# Nanobody design against a DUF465 domain-containing protein from Robiginitomaculaceae

Target sequence: MSDDHSSDLPNVANDEAAEPSREELEALLEKLRLEHRRVDLEIDALIETGVSDVLKIRRMKKIKLSMKDQIVYLENQLTPDIIA

Starting nanobody, numbered sequentially along the chain: EVQLLESGGGEVQPGGSLRLSCAASGFTVSDSTLSWYRQAPGKQREWVSTILFFDITIYAESVKGRFTISRDNAKNTLYLQMSSLRAEDTAVYYCAKSKYPDGGGFIVFFSYDYWGQGTLVTVKP

In silico complex, binder last:
């Protein structure tokens, strides 16, 4: 058992009433997919115009990767387990 | 030192409005995944709303359309604008910060390591 008091919070399963429902997570996934596409298009537009600084584009790409990680996580959690 | 300080709670009539604030220090509100939770007497703590990068917002179904989460980056403050308040909204409201500063991964919804002390909202019958 770690010394971290916050790590002794109820199990994730015990926190289900404190967490978004399956329907709310599905709505988030759709929002993330839409925003991921919008960020993709915005990055392309910034590169094409050549007026944006390199640090802004790098920051946007980093955020896009984080969105992809969350999308993959939600897809795995919301997709029924098909392996027996 | 990460600190969160809620304010703006009080008594309100049904149908009324309140705006809760969560003043943050020790981190940048714009770069964080932040949530509001609430806990009514004798009940489990309940998720209310979350704001992510690019101001992506999600709401519990029980508050959708009535509550709005937002942040003011200049003031480093998170807000919850509550409207059309009902008796069942009576609770202590807490703001919470995930331990992941850039919103990385799914854990941010289930792993909060910083909490405020709460602010009481009472909706009178």
């Amino acid at each position: 058992m770690s010394d971290d008091h916050s790590s002794d919070l109820p199990n994730v399963a015990n926190d289900e009433a404190a967490e978004p429902s399956r329907e709310e997570l599905e709505a988030l996934l759709e929002k993330l997919r839409l925003e991921h596409r919008r960020v993709d298009l915005e990055i392309d537009a910034l590169i094409e115009t050549g007026v944006s600084d390199v640090l802004k584009i790098r920051r946007m790409k980093k955020i896009k990767l984080s969105m992809k990680d969350q999308i993959v996580y939600l897809e795995n959690q919301l997709t029924p387990d098909i392996i027996a | 030192e990460v600190q969160l300080l809620e304010s703006g709670g009080g008594e309100v009539q049904p149908g009324g409005s309140l705006r809760l604030s969560c003043a943050a220090s020790g981190f940048t509100v714009s770069d964080s995944t932040l949530s509001w939770y609430r806990q009514a007497p004798g009940k489990q703590r309940e998720w209310v709303s979350t704001i992510l990068f690019f101001d992506i917002t999600i709401y519990a179904e029980s508050v959708k359309g009535r509550f709005t989460i937002s942040r003011d980056n200049a003031k480093n403050t998170l807000y919850l604008q509550m409207s059309s308040l009902r008796a069942e909204d009576t609770a202590v409201y807490y703001c919470a910060k995930s331990k992941y500063p850039d919103g990385g991964g799914f854990i941010v919804f289930f792993s909060y390591d910083y909490w405020g002390q709460g602010t009481l909202v009472t909706v009178k019958p």

All structures and outcomes here are computed predictions, with nothing measured in a laboratory.

## Step 1: F54N, F106L, F110I

In the binder, CDR2 residue F54 rests against target V39, I63 and M67. In CDR3, F106 grazes target Q70 and F110 meets target P20 and Y73. Does predicted binding go up, go down or stay flat with these replacements?

Down. The variant has no reliable placement, so its contacts cannot explain the loss. The starting design stays.

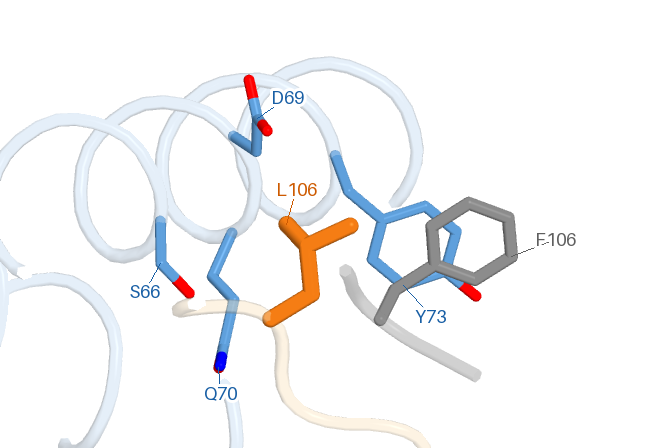
F106L overlaid on the earlier pose near target Q70 and Y73, with the old side chain gray, the new one orange and target residues blue. In every panel, a dashed line is a polar contact in that particular model; some don't hold up in repeat predictions, and the text doesn't count them.

## Step 2: F54V, G105V, F110H

The binder's F54 and F110 change again, along with G105, a CDR3 residue with no stable contact. What follows for target engagement?

Probably no change, and the starting design stays. The binder shifts, V54 and H110 find no lasting partners, and V105 brushes target D69 and Q70. Neither phenylalanine seems essential to this early interface.

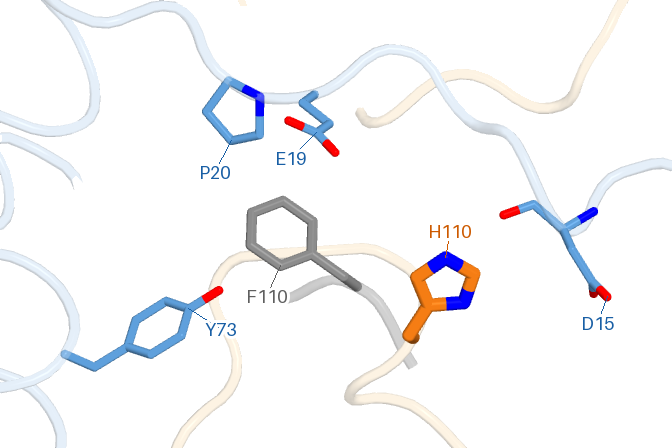
F110H with target E19, P20 and Y73.

## Step 3: L52I, F53I, F54N

In CDR2, L52 grazes target L28, F53 lies against target L32, I63 and M67, and F54 covers target V39, I63 and M67. What are these replacements likely to do to binding?

Likely enhance it greatly, making this the best design so far. In a shifted pose, I52 meets target L28 and L32, and I53 meets target I63, M67 and Q70. N54 hydrogen-bonds to target E35 and touches target I63, while binder I56 gains target L32. Compact hydrophobic side chains beside a polar amide may fit these helices better, though no single replacement can take the credit.

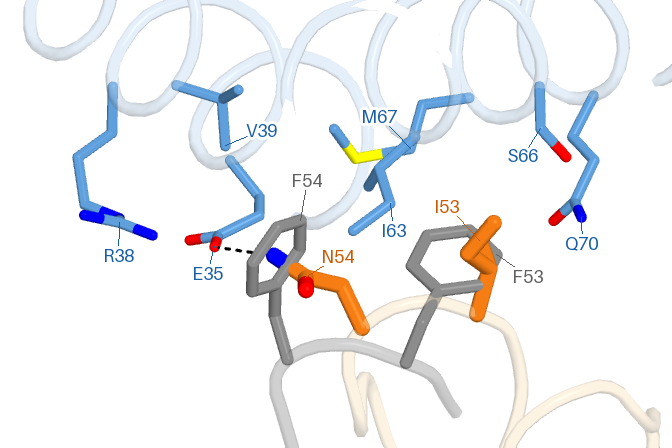
F53I and F54N with target E35, I63, M67 and Q70.

## Step 4: N54I, I56N, F106Q

Binder N54 bonds to target E35, I56 lies along target K31, L32 and E35, and F106 now touches target L25. Is the binder weaker or stronger with these replacements?

Much weaker, by prediction, and no dependable pose emerges. Swapping the polar and hydrophobic positions plausibly spoils both the hydrogen bond and the neighboring packing.

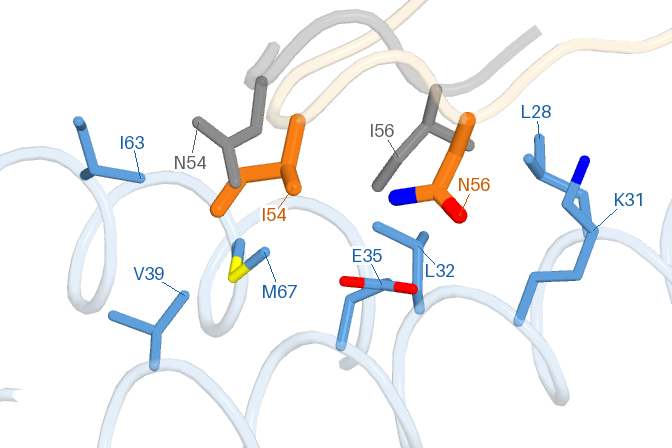
N54I and I56N with target K31, L32 and E35.

## Step 5: G103A, F106M, F110Y

In CDR3, G103 has no stable partner, F106 touches target L25, and F110 rests on target E19 and P20. Would this variant bind less well than the best design so far?

Yes, it is predicted to bind less well. A103 only skims target S66, M106 loses contact, and Y110 just reaches target E19. Binder D31 gains a salt bridge to target R59, apparently too little to offset the lost packing.

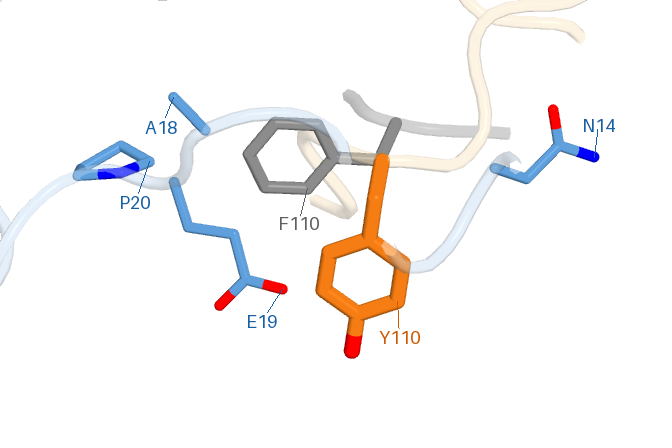
F110Y with target E19 and P20.

## Step 6: I52M, Y59H, F106I

Binder I52 sits against target L28 and L32, Y59 in CDR2 grazes target E24, and F106 meets target L25. Up, down or flat: where does predicted binding go?

Down. M52 keeps target L28 but trades L32 for Q70, which binder I53 loses. H59 still grazes target E24, and I106 has no lasting contact. Flexible methionine may fit the target's leucine pair less well than branched isoleucine.

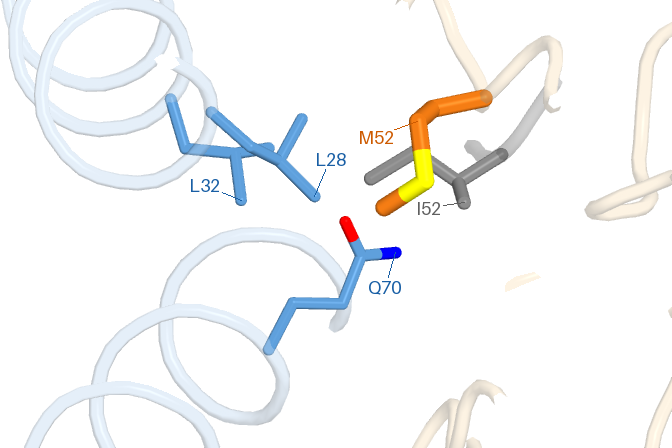
I52M with target L28, L32 and Q70.

## Step 7: N54Y, Y59L, P101L

Binder N54 bonds to target E35, Y59 skims target E24, and P101 in CDR3 has no regular partner. What consequence would you predict for engagement?

Probably no change, so the step 3 design stays. Y54 gives up the hydrogen bond but lies against target E35, V39 and M67, which may compensate. L59 and L101 remain as peripheral as their predecessors.

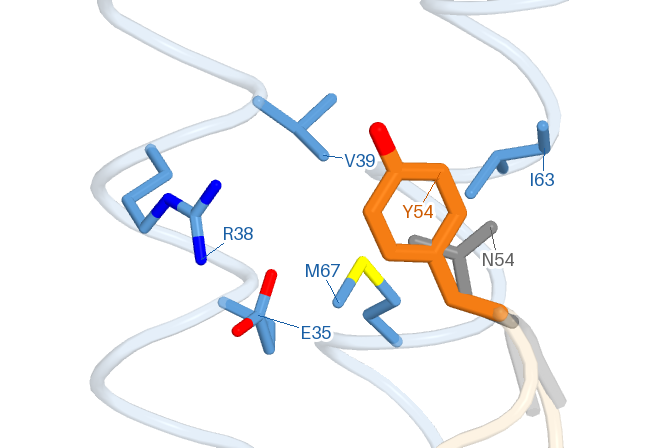
N54Y with target E35, V39 and M67.

## Step 8: I53L, N54R, T57L

In CDR2, I53 contacts target I63, M67 and Q70, N54 bonds to target E35, and T57 makes a backbone hydrogen bond to target K31. What is the likely effect on binding?

Likely a sharp drop. R54 forms salt bridges with target E35 and E42, and L57 keeps the backbone bond. However, the pose moves, L53 retains only target M67, and binder I52 leaves both target leucines. The new charge pairs seem a poor exchange for hydrophobic fit.

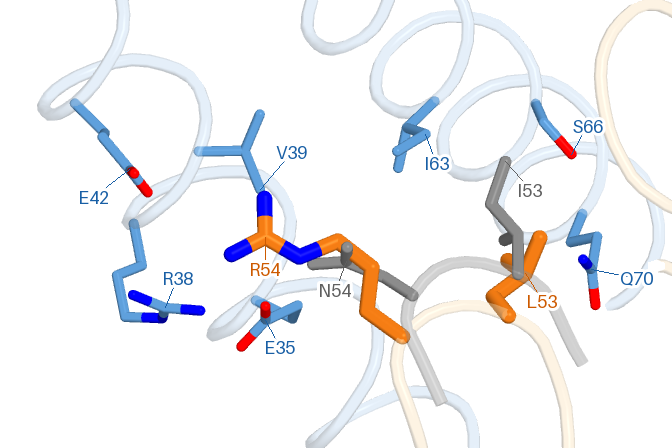
N54R and I53L with target E35, E42, I63 and Q70.

## Step 9: I52E, G105V, F109H

Binder I52 meets target L28 and L32. In CDR3, G105 brushes target Y73 and F109 leans on target L28. Do these replacements make the binder weaker or stronger?

Far weaker in the prediction, with no convincing pose. Burying a charged glutamate against leucines is a plausible cause, although the other replacements may contribute.

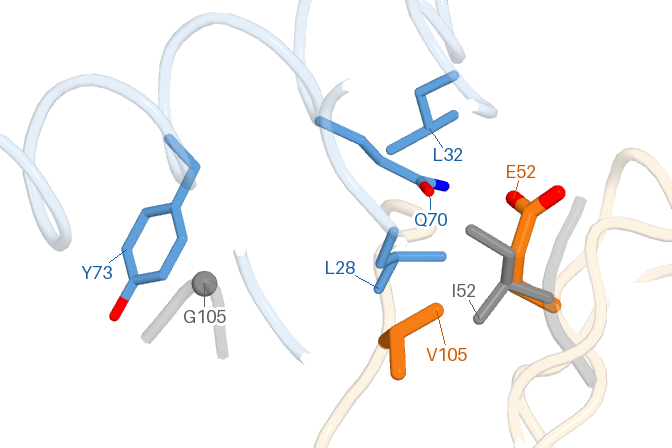
G105V and I52E overlaid on the earlier pose, with target L28, L32 and Y73.

## Step 10: I107V, V108E, F109L

In CDR3, I107 grazes target Y73, V108 has no stable contact, and F109 rests on target L28. Would this variant bind less well than the best design so far?

No, it is predicted to bind better, and all three replacements carry forward. The pose shifts, bringing V107 against target D69, Q70 and Y73, and L109 against target Q70 and Y73. E108 lightly touches the same tyrosine, and binder N54 gains target M67. Smaller side chains at 107 and 109 may let the loop settle along this helix.

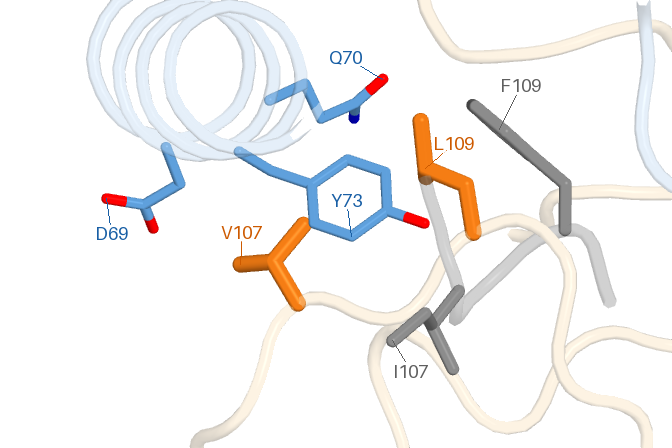
I107V and F109L with target D69, Q70 and Y73, the old binder overlaid on the new pose.

## Step 11: N54F, Y59N

Binder N54 bonds to target E35 and touches target M67, while Y59 skims target E24. Is predicted binding up, down or flat?

Down. F54 meets target V39, I63 and M67 but loses the hydrogen bond, N59 stays marginal, and binder I58 loses target P20. The missing bond may matter, but step 7 gave it up at no net cost, so the contacts explain this only partly.

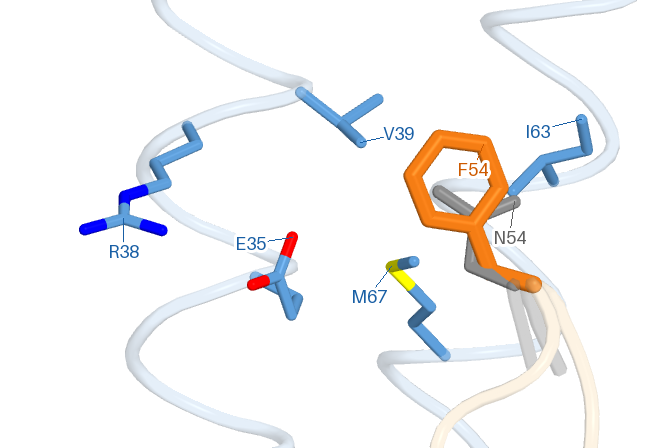
N54F with target E35, V39, I63 and M67.

## Step 12: V107G, F110V, Y112I

In CDR3, V107 lies against target D69, Q70 and Y73, F110 against target E19, P20 and L25, and Y112 against target A17. What should happen to engagement?

Probably much weaker engagement. In an altered pose, G107 makes a backbone hydrogen bond to target Y73, but V110 scarcely reaches target P20 and I112 loses contact. Binder Y37 also loses its bond to target A18. Trimming three side chains likely removes too much packing surface.

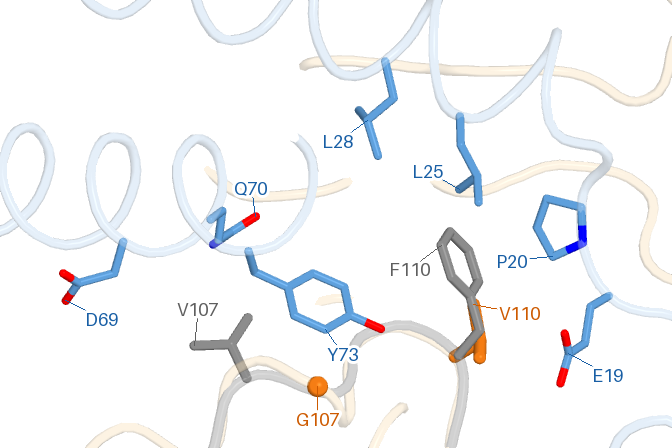
F110V and V107G with target P20, L25, Q70 and Y73.

## Step 13: I53N, T57Y, E108W

Binder I53 sits on target I63, M67 and Q70, T57 has its backbone bond to target K31, and E108 grazes target Y73. What are these replacements likely to do to binding?

Likely diminish it severely. No reliable pose is found. Polar asparagine may suit the hydrophobic patch poorly, and two new aromatic side chains may be hard to accommodate.

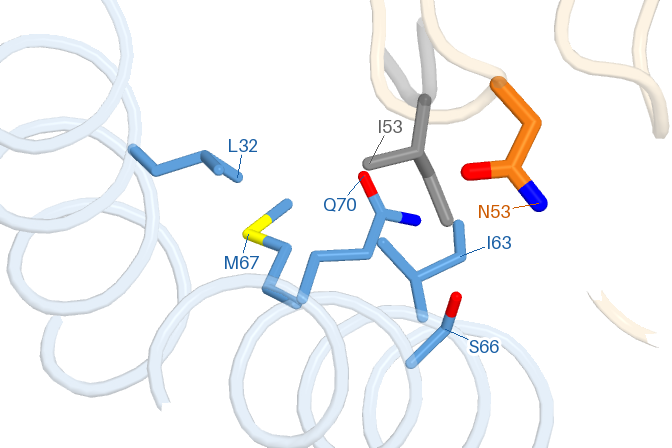
I53N overlaid on the earlier pose, with target I63, M67 and Q70.

## Step 14: I58V, S98G

I58 in CDR2 touches target P20 and L28, while S98 in CDR3 has no lasting contact. Weaker or stronger: the binder with both replacements?

Stronger, by prediction, and this becomes the best design so far. V58 sits against target E24 and L28. Binder D102 and G103 gain hydrogen bonds to target Q70 and S66 respectively, as binder Y100 loses both partners, and binder E108 settles on target Y73. Glycine may free CDR3 to rearrange, but its effect cannot be separated from the valine's.

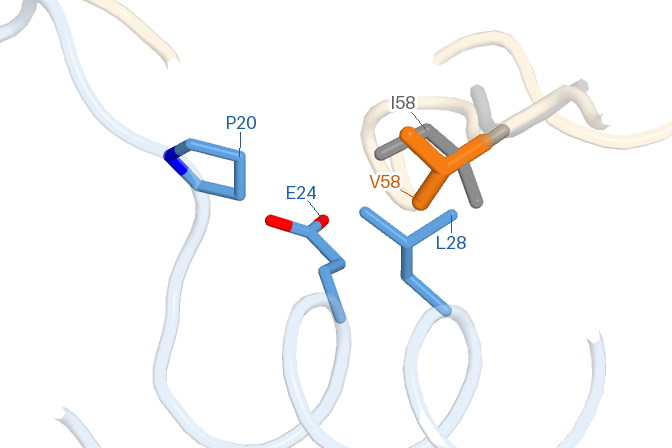
I58V with target P20, E24 and L28.

## Step 15: V58P, D102L, E108D

Binder V58 meets target E24 and L28, D102 bonds to target Q70, and E108 rests on target Y73. Would this variant bind less well than the best design so far?

Yes, far less well in the prediction. P58 keeps only target L28, L102 loses the hydrogen bond, and D108 hardly reaches target Y73. Binder I52, I53 and L109 each lose a contact, despite gains in the framework. Proline may distort CDR2 while the other replacements loosen CDR3.

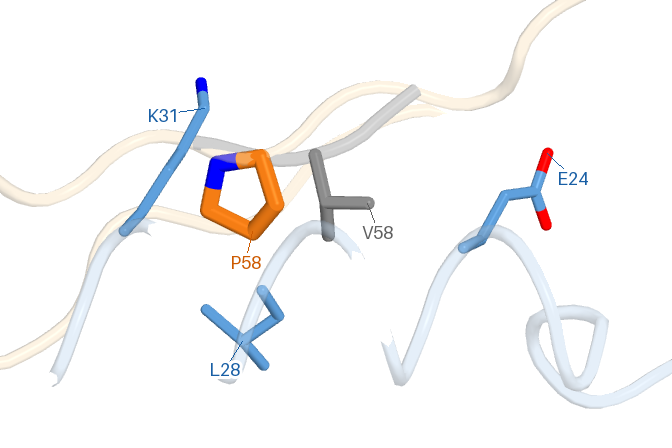
V58P with target E24, L28 and K31.

## Step 16: I52W, T57R, V58Y

Binder I52 contacts target L28 and L32, T57 bonds to target K31, and V58 touches target E24 and L28. Does predicted binding move up, move down or stay flat?

Far down, without a trustworthy pose. The space around target L28 may be too tight for two large aromatic residues.

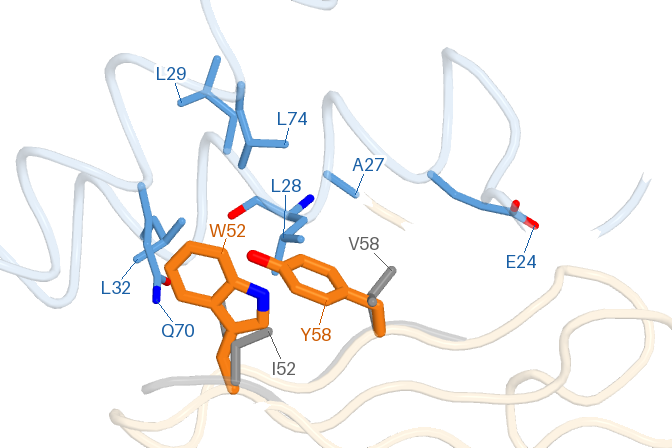
I52W and V58Y overlaid on the earlier pose, with target E24, L28 and L32.

## Step 17: I56M, V107Y, F110Y

Binder I56 lies along target K31, L32 and E35, V107 along target D69, Q70 and Y73, and F110 on target P20 and L25. What consequence do you expect for engagement?

Probably much weaker engagement, and the binder cannot be placed with confidence. Each replacement lengthens a side chain that is already packed, so crowding is a reasonable guess.

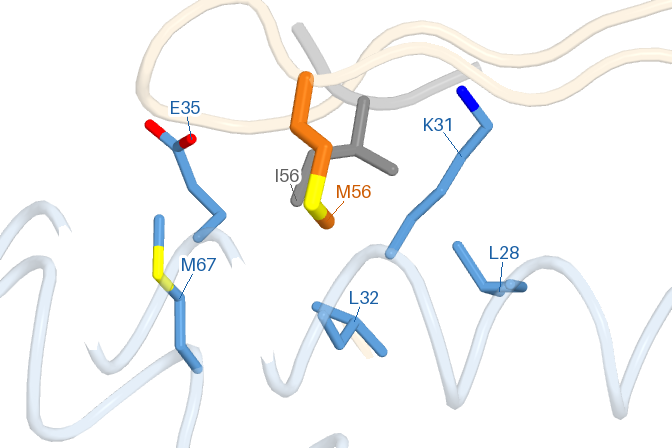
I56M with target K31, L32 and E35.

## Step 18: I52D, I53P, N54R

Binder I52 meets target L28 and L32, I53 spans target I63, S66, M67 and Q70, and N54 bonds to target E35. What is replacing all three likely to do to binding?

Likely diminish it greatly, with no credible pose. A charge facing the leucines and a proline constraining the backbone could both disrupt CDR2's hydrophobic fit.

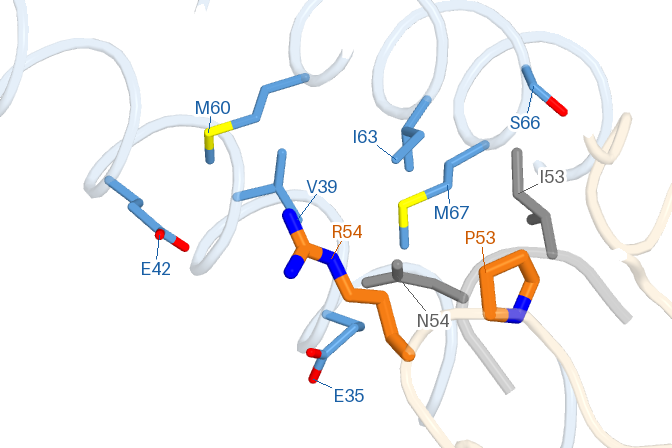
N54R and I53P with target E35, I63 and M67.

## Step 19: I53F, V107A, F110G

Binder I53 covers target I63, S66, M67 and Q70, V107 meets target D69, Q70 and Y73, and F110 touches target P20 and L25. Is this variant weaker or stronger?

Much weaker, as predicted. F53 keeps those partners and adds target L32, but the pose shifts. A107 loses contact, G110 only brushes target A18 and P20, and binder D102 and G103 lose their hydrogen bonds. Extra bulk in CDR2 apparently cannot make up for a stripped-down CDR3.

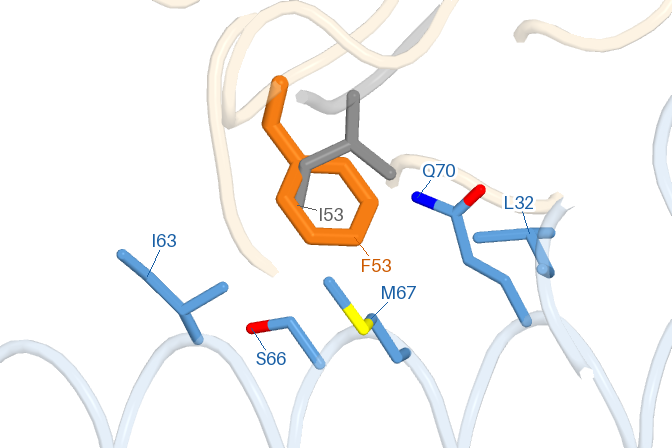
I53F with target L32, I63, M67 and Q70.

## The resulting design and what the target wants

The best design overall comes from step 14 and carries L52I, F53I, F54N, I58V, S98G, I107V, V108E and F109L. Its interface is modelled with confidence, and its predicted binding is far better than the starting design's.

Final sequence: EVQLLESGGGEVQPGGSLRLSCAASGFTVSDSTLSWYRQAPGKQREWVSTIIINDITVYAESVKGRFTISRDNAKNTLYLQMSSLRAEDTAVYYCAKGKYPDGGGFVELFSYDYWGQGTLVTVKP

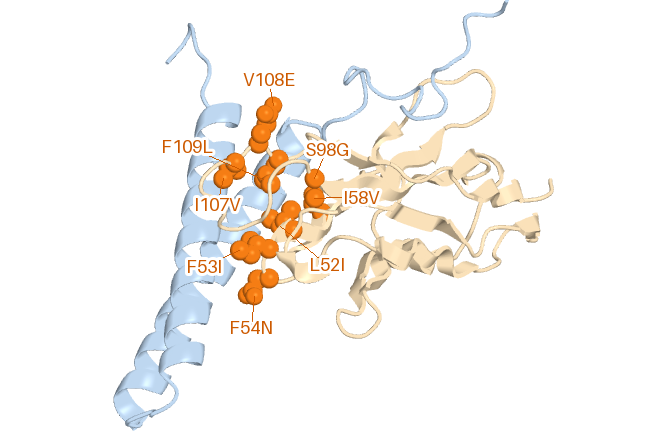
The final complex, with the target pale blue, the binder pale orange and side chains that differ from the start as orange spheres.

The predictions favor compact, branched hydrophobic residues in CDR2: I52, I56 and V58 along the target helix bearing L28 and L32, and I53 against target I63 and M67. Beside them, binder N54 offers a neutral hydrogen-bond partner to target E35, though a variant with tyrosine there does about as well.

In CDR3, they favor modest aliphatic residues, V107 and L109, against target Q70 and Y73, with F110 on target P20 and L25. Hydrogen bonds from binder T57, D102 and G103 to target K31, Q70 and S66 complement this packing. Framework residues Y37, Q44, R45 and W47 hold the target loop from V12 to P20.

Because replacements come in groups, the warnings are inferences. The predictions disfavor charge or great bulk at binder position 52, asparagine at 53 or 56, arginine at 54, proline at 53 or 58, and shrinking 107 and 110 together. They also argue against gaining salt bridges at the expense of close hydrophobic packing.